The target is adenylate kinase from Ereboglobus.

Target sequence: MLQLSSLNQEHVSPTGLIRQEISRHTPLGQKAEAAARRGQSPSGETVTAIMRRWFWARKPDAGFALTGFPATLLQAKVFDEWLDARGESLDGVIDAADANDTASRHVVNHYRAHGLLLDDEALAPVLAK

Starting minibinder sequence: MSKFLLIKFGYKEIRKGKKVSYRFFGVIFIGNEIIISTSREFKSKEEGRKYLKKVVKEVLKSQ

The predicted pose of the binder on its target:
Amino acid sequence: MLQLSSLNQEHVSPTGLIRQEISRHTPLGQKAEAAARRGQSPSGETVTAIMRRWFWARKPDAGFALTGFPATLLQAKVFDEWLDARGESLDGVIDAADANDTASRHVVNHYRAHGLLLDDEALAPVLAK
Amino acid sequence: MSKFLLIKFGYKEIRKGKKVSYRFFGVIFIGNEIIISTSREFKSKEEGRKYLKKVVKEVLKSQ
């Protein structure tokens, strides 16, 4: 874990945010914890709600490196809406996916169509390692 | 199960008298390794974003 406060950056993932919600005893944390007790992943709705809380709490000048979200095209479009609502845009996306599942392909195509892929085809072998 | 890294560069506004500039910070992850680039001041946010995108692409290409 690297602290990047002096660089105005944070590393963000649903896993990390879920742990924060659980430690803070929030209703969203309780939902995620209940799912884990059943051996299940939290619902997409729960994950999105947790991500929304984080996104709107951050300062506009704060940077991030986000992994684990979005996982579906719907989530990617929702995240686009949050960025647009704050007058922000992503600076880039790096695709490290080896999987060819339909959801991942839709997300990649979405970001490619928006000109956001920094590692398009020419860099894929580097990221696969 | 997302395998994407979404990036937004952080910055800090700097005031020098009447002029405003922006210090941008680049932090890049490749796998579990963090590659931290140098920070630099720019006259506009767009210039900073453009520069750091170029740096990231060059770092990725050099792998």

Every structure and binding outcome here is a prediction, with no experimental measurement behind it.

## Candidate 1

Problem: Binder Leu5 rests on target Ala65 and Ile94, binder Lys8 forms a salt bridge with target Glu88, and binder Gly10 only grazes the surface. What happens to binding with L5I+K8N+G10S?

Solution: It likely goes down, so the starting design remains the current lead. Ile5 shifts onto target Thr67 and Ala96, Asn8 trades the bridge for a hydrogen bond to target Arg58, and Ser10 bonds to target Leu7 and Gln9. Losing Glu88 may outweigh these gains.

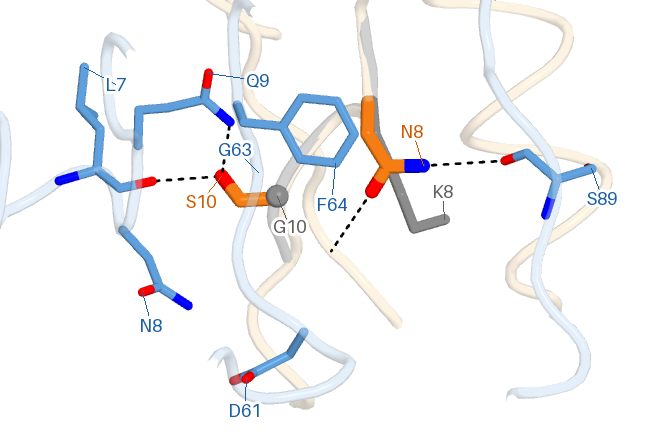
K8N and G10S, with old side chains gray and new ones orange, near target Leu7, Gln9 and Phe64 in blue. The close-ups each come from a single predicted structure, whose polar contacts are dashed; the text counts only contacts that most of the models share.

## Candidate 2

Problem: Binder Lys8 pairs with target Glu88, binder Gly10 makes little contact, and binder Tyr11 bonds through its backbone to target Asn8 and Asp61. Does K8N+G10S+Y11F make a weaker or stronger binder?

Solution: A far weaker one is predicted, with no reliable bound arrangement. Candidate 1 shares two of these mutations, so losing the tyrosine hydroxyl may matter, but the two also differ at position 5.

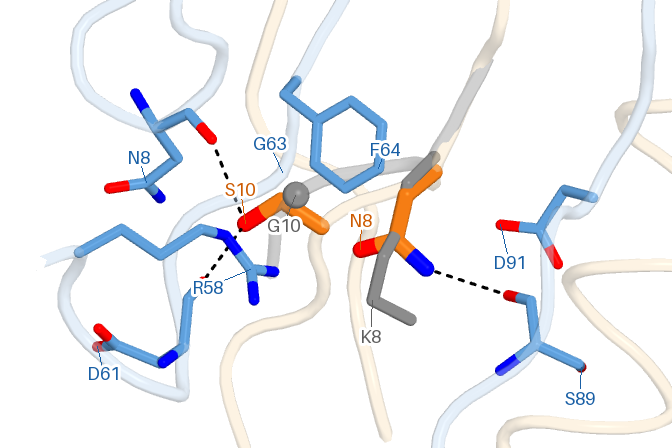
K8N and G10S near target Arg58, Asp61 and Phe64.

## Candidate 3

Problem: Binder Phe9 contacts target Asp91, binder Lys12 brushes target Asn8, and binder Phe25 lies against target Leu7 and Asn8. Evaluate F9M+K12V+F25Y: better binder, worse binder, or equivalent?

Solution: Much worse, as modelled. Met9 keeps Asp91, but Val12 has no lasting contact and Tyr25 only skims the target. Lost packing on Leu7 may contribute, though no mutation is tested alone.

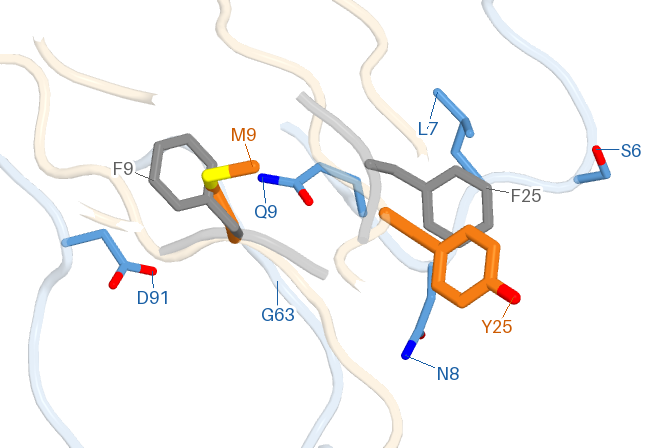
F25Y and F9M near target Leu7, Asn8 and Asp91.

## Candidate 4

Problem: Binder Met1 makes no persistent contact with the target. What is the binding verdict on M1S?

Solution: Favorable: stronger predicted binding, and this becomes the current lead. Ser1 also lacks a steady partner, and binder Ser2 loses its hydrogen bond to the backbone of target Pro70. The contacts do not explain the gain.

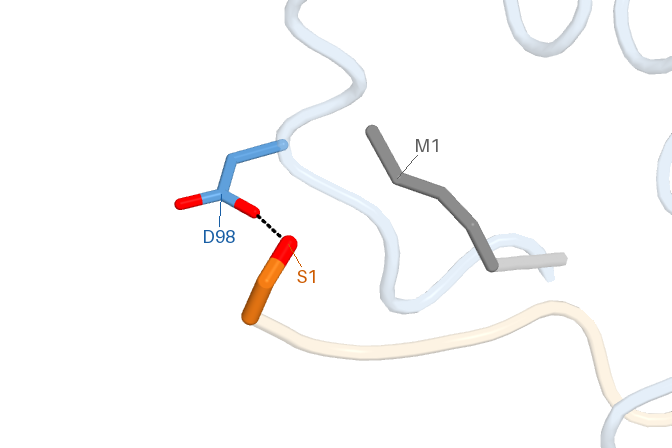
M1S near target Asp98, with the old binder laid onto the new pose.

## Candidate 5

Problem: Lys8, in the binder's first strand, touches target Phe64, Glu88 and Ser89. Classify the effect of K8N on affinity: enhancing, neutral, or detrimental?

Solution: Detrimental, by prediction. Asn8 keeps Phe64 and Ser89 and bonds to target Gln9 and Arg58, but loses the Glu88 salt bridge. Binder Arg49 also loses hydrogen bonds to target Ser89 and Leu90. A short, neutral amide probably cannot replace lysine's reach and charge.

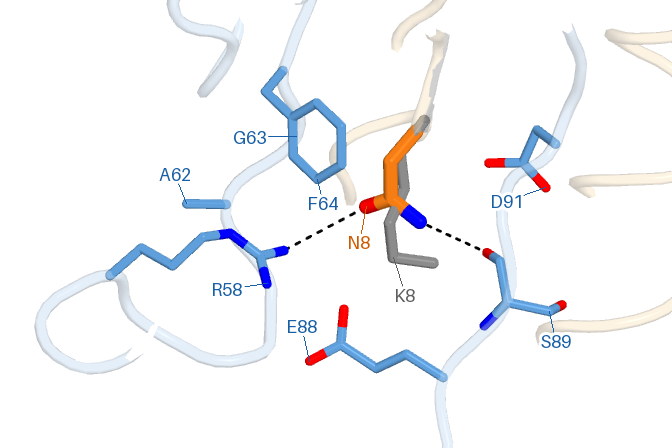
K8N near target Arg58, Phe64 and Glu88.

## Candidate 6

Problem: Binder Phe4 sits against the target helix bearing Val107 and Val108, binder Leu5 against target Ala65 and Ile94, and binder Leu6 in a hydrophobic target pocket that includes Leu66, Phe79 and Tyr111. What happens to binding with F4W+L5A+L6I?

Solution: It likely stays about the same, and the current lead is kept. Trp4 holds the helix, Ala5 retains only its backbone bond, and Ile6 loses Phe79. Binder Ile7 gains packing on target Ala65 and Gly92, perhaps offsetting the losses.

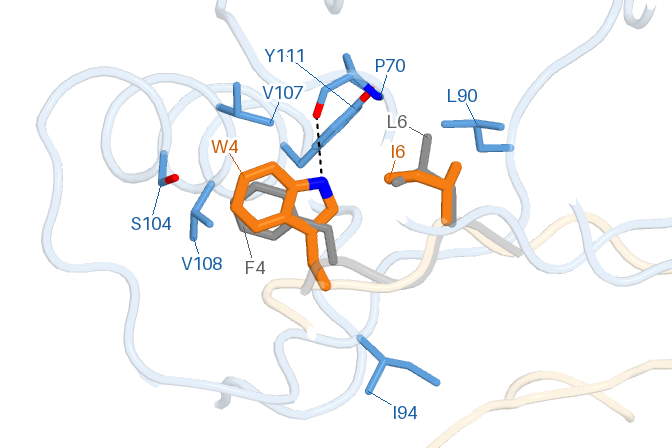
L6I and F4W near target Pro70, Val107 and Tyr111.

## Candidate 7

Problem: Binder Leu5 covers target Ala65 and Ile94, binder Leu6 occupies the hydrophobic pocket, and binder Lys12 touches target Asn8. Does L5E+L6Q+K12D make a weaker or stronger binder?

Solution: A much weaker one is expected, and no dependable complex emerges. Burying charged or polar groups against nonpolar surfaces is costly, which plausibly implicates Glu5 and Gln6, though Asp12 may contribute.

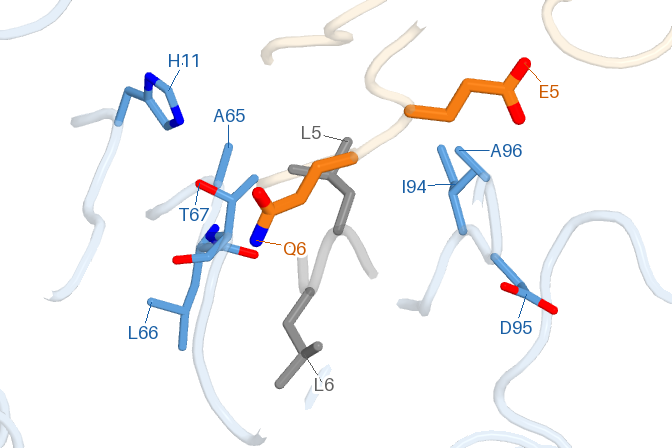
L6Q and L5E, laid onto the earlier design's pose, near target Ala65, Leu66 and Ile94.

## Candidate 8

Problem: Binder Lys8 lies along target Phe64 and offers its charge to target Glu88. Evaluate K8F: better binder, worse binder, or equivalent?

Solution: Far worse in the prediction, which cannot place the binder with confidence. A rigid ring probably suits this partly polar site poorly, since it can neither pair with Glu88 nor donate a hydrogen bond to target Ser89.

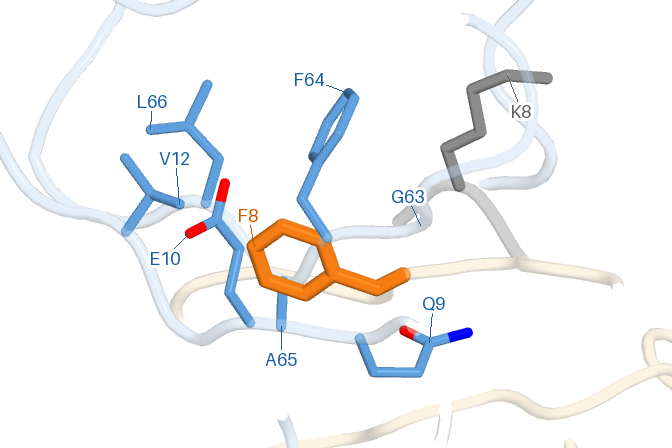
K8F, laid onto the earlier design's pose, near target Gln9 and Phe64.

## Candidate 9

Problem: Val27, in the binder's third strand, leans on target Gln9. What is the binding verdict on V27I?

Solution: Indifferent: no real change is predicted, and the mutation is not kept. Ile27 reaches target Leu4 and Leu7 and bonds to Gln9 through its backbone. The site seems to accept an extra carbon without rewarding it.

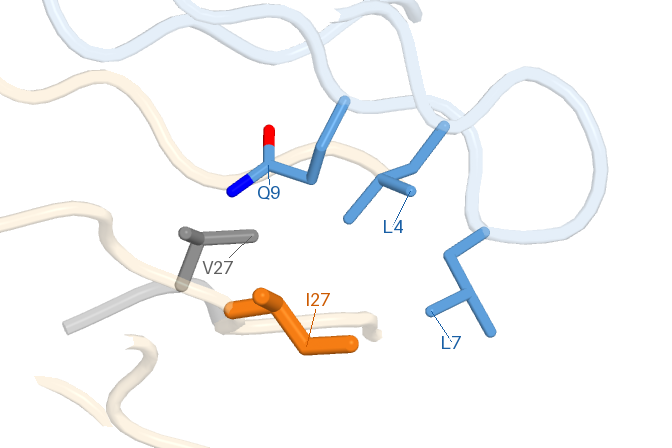
V27I near target Leu4, Leu7 and Gln9.

## Candidate 10

Problem: Binder Lys8 combines packing on target Phe64 with polar bonds to target Glu88 and Ser89. Classify K8L: enhancing, neutral, or detrimental?

Solution: Strongly detrimental to computed binding, with no convincing docked position. Leucine offers hydrocarbon without an amino group, suggesting that nonpolar packing alone is insufficient here.

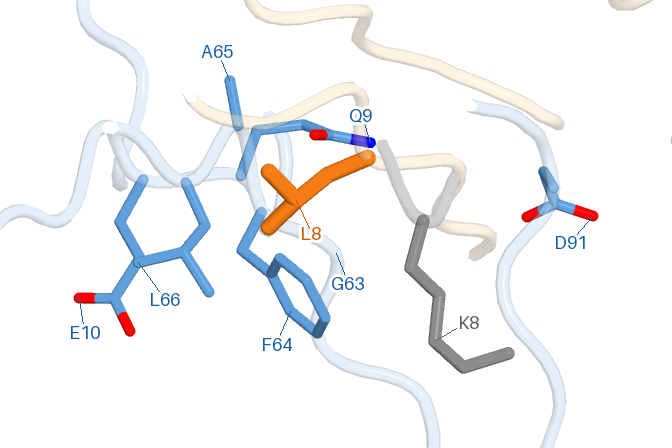
K8L, laid onto the earlier design's pose, near target Phe64 and Asp91.

## Candidate 11

Problem: Binder Lys8 meets the carboxylate of target Glu88. What happens to binding with K8E?

Solution: It likely drops sharply, and the binder's placement becomes uncertain. Reversing the charge presumably turns attraction to Glu88 into repulsion, with acidic target Asp91 also nearby.

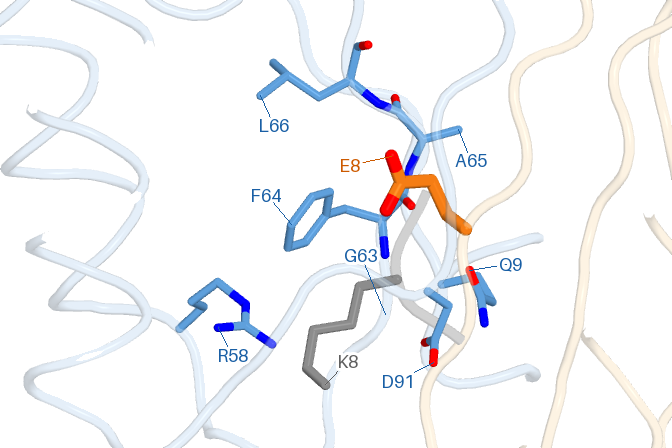
K8E, laid onto the earlier design's pose, near target Arg58, Phe64 and Asp91.

## Candidate 12

Problem: Leu60, on the binder's helix, presses against target Ile94, Leu118 and Asp119. Does L60E make a weaker or stronger binder?

Solution: A far weaker one, as computed, with no trustworthy complex to inspect. Glutamate probably spoils the hydrophobic contact while bringing a negative charge beside Asp119.

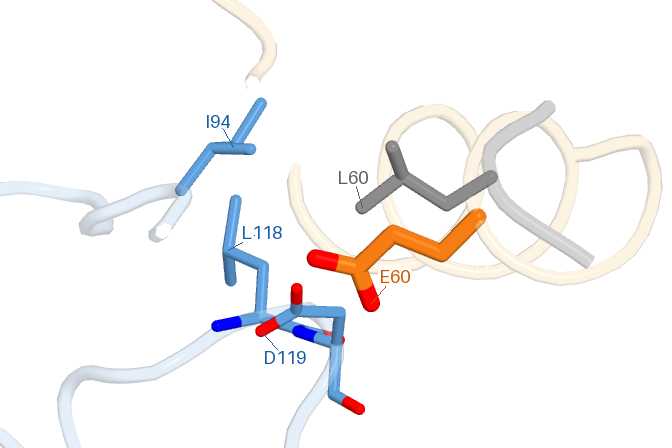
L60E, laid onto the earlier design's pose, near target Ile94, Leu118 and Asp119.

## Candidate 13

Problem: In the current lead, binder Lys3 hardly reaches target Ala96, binder Leu6 sits in the hydrophobic pocket, and binder Lys12 touches target Asn8. Evaluate K3Y+L6F+K12R: better binder, worse binder, or equivalent?

Solution: A better predicted binder, so all three mutations join M1S in the current lead. Tyr3 packs against target Thr67 and Ala96, pairing backbones with the latter. Phe6 exchanges target Phe79 for Phe69 and keeps the other pocket contacts, while Arg12 bonds to the backbone of target Ser6. Fuller aromatic packing may help, but no single mutation can take the credit.

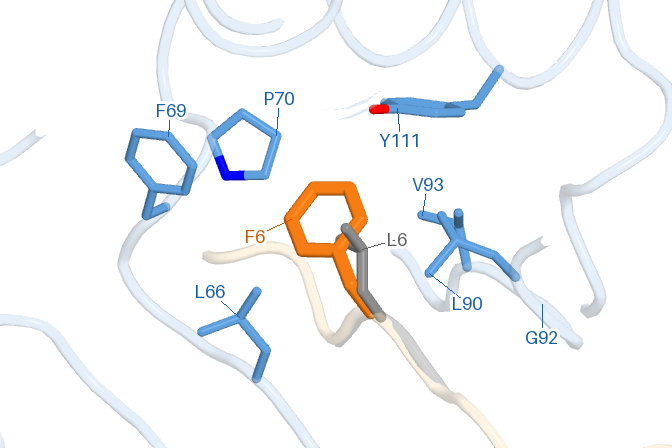
L6F among target Leu66, Phe69, Pro70 and Tyr111.

## Candidate 14

Problem: Binder Arg12 bonds to target Ser6, binder Phe29 covers target His11 and Ala65, and binder Lys53 touches target Leu118. What is the binding verdict on R12P+F29K+K53I?

Solution: Unfavorable: much weaker predicted binding, with the binder displaced. Pro12 loses Ser6 and Lys29 scarcely meets the target, although Ile53 keeps Leu118 and binder Lys45 gains a salt bridge to target Asp91. Proline within a strand and the lost aromatic packing are both plausible causes.

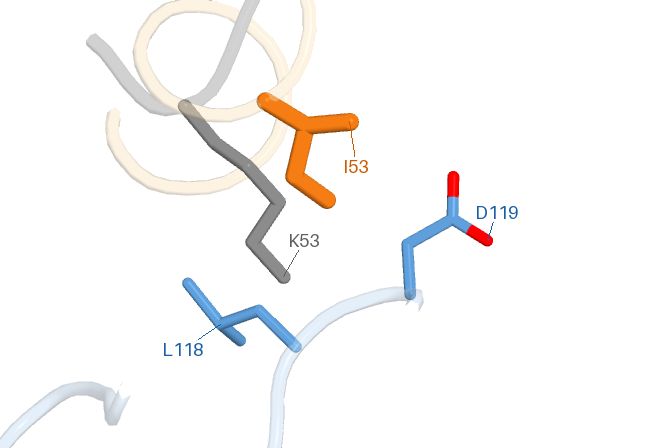
K53I near target Leu118 and Asp119, with the old binder laid onto the new pose.

## Candidate 15

Problem: Binder Leu5 contacts target Ala65 and Ile94, binder Lys8 contacts target Phe64 and Glu88, and binder Tyr11 rests on target Asp61. Classify L5K+K8R+Y11R: enhancing, neutral, or detrimental?

Solution: Severely detrimental to modelled affinity, leaving no well-defined complex. Arg8 preserves the positive charge, so placing Lys5 on a nonpolar patch is a likelier culprit, but the effects cannot be separated.

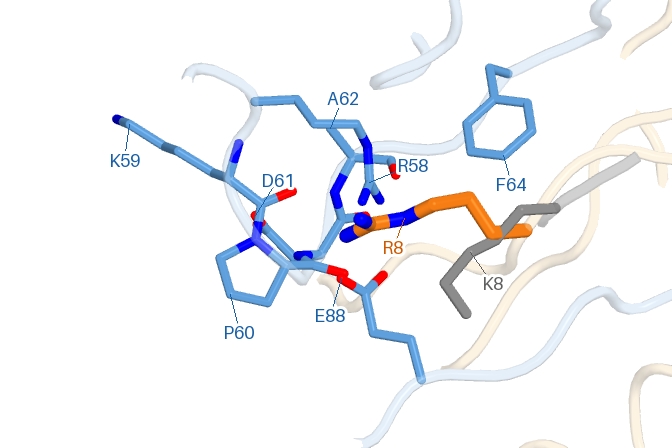
K8R, laid onto the earlier design's pose, near target Arg58, Phe64 and Glu88.

## Candidate 16

Problem: Binder Ile7 rests on target Ile94, binder Phe9 touches target Asp91, and binder Arg49 forms a salt bridge with Asp91 and hydrogen bonds with target Ser89. What happens to binding with I7V+F9L+R49Y?

Solution: It likely falls steeply, with no credible binding geometry. Tyrosine cannot replace the salt bridge, and the two smaller side chains may loosen packing; their separate shares are unknown.

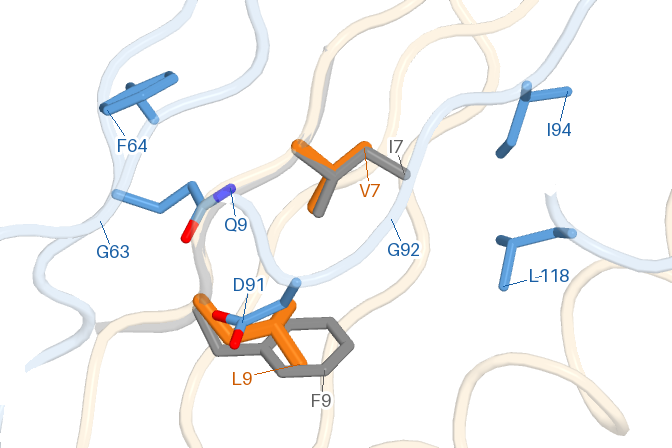
I7V and F9L near target Asp91, Gly92 and Ile94.

## The final design

The best design is candidate 13, carrying M1S+K3Y+L6F+K12R. It is predicted to bind far better than the start, through a confidently modelled interface.

Final sequence: SSYFLFIKFGYREIRKGKKVSYRFFGVIFIGNEIIISTSREFKSKEEGRKYLKKVVKEVLKSQ

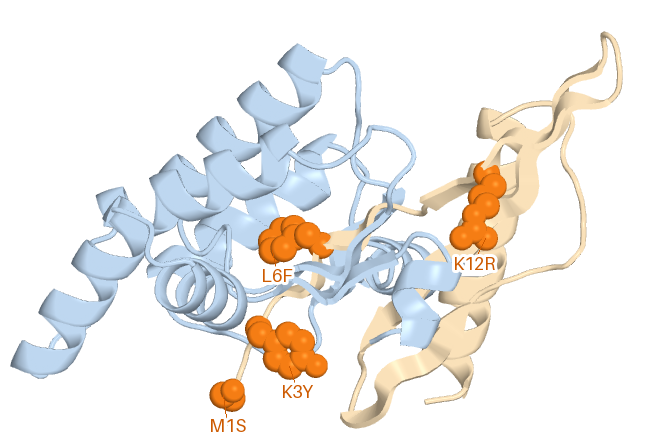
The whole final complex, with the target pale blue, the binder pale orange, and side chains changed from the start as orange spheres.

The predictions favor a binder whose first strand pairs its backbone with target Phe64 and Leu66 on one side and target Asp91, Gly92 and Ile94 on the other. They favor hydrophobic side chains at binder positions 4 to 7, with some freedom in size, and the combination of Tyr3, Phe6 and Arg12. Binder position 8 does best with lysine, although its Glu88 contact is no longer a salt bridge in the final model, and binder position 60 prefers leucine to glutamate.

Less directly, combined mutations argue for keeping binder Phe25 and Phe29 for packing, and binder Arg49 against target Asp91. The predictions disfavor asparagine and especially nonpolar or acidic residues at binder position 8, and probably also charged or polar groups at positions 5, 6 and 29 and proline at position 12.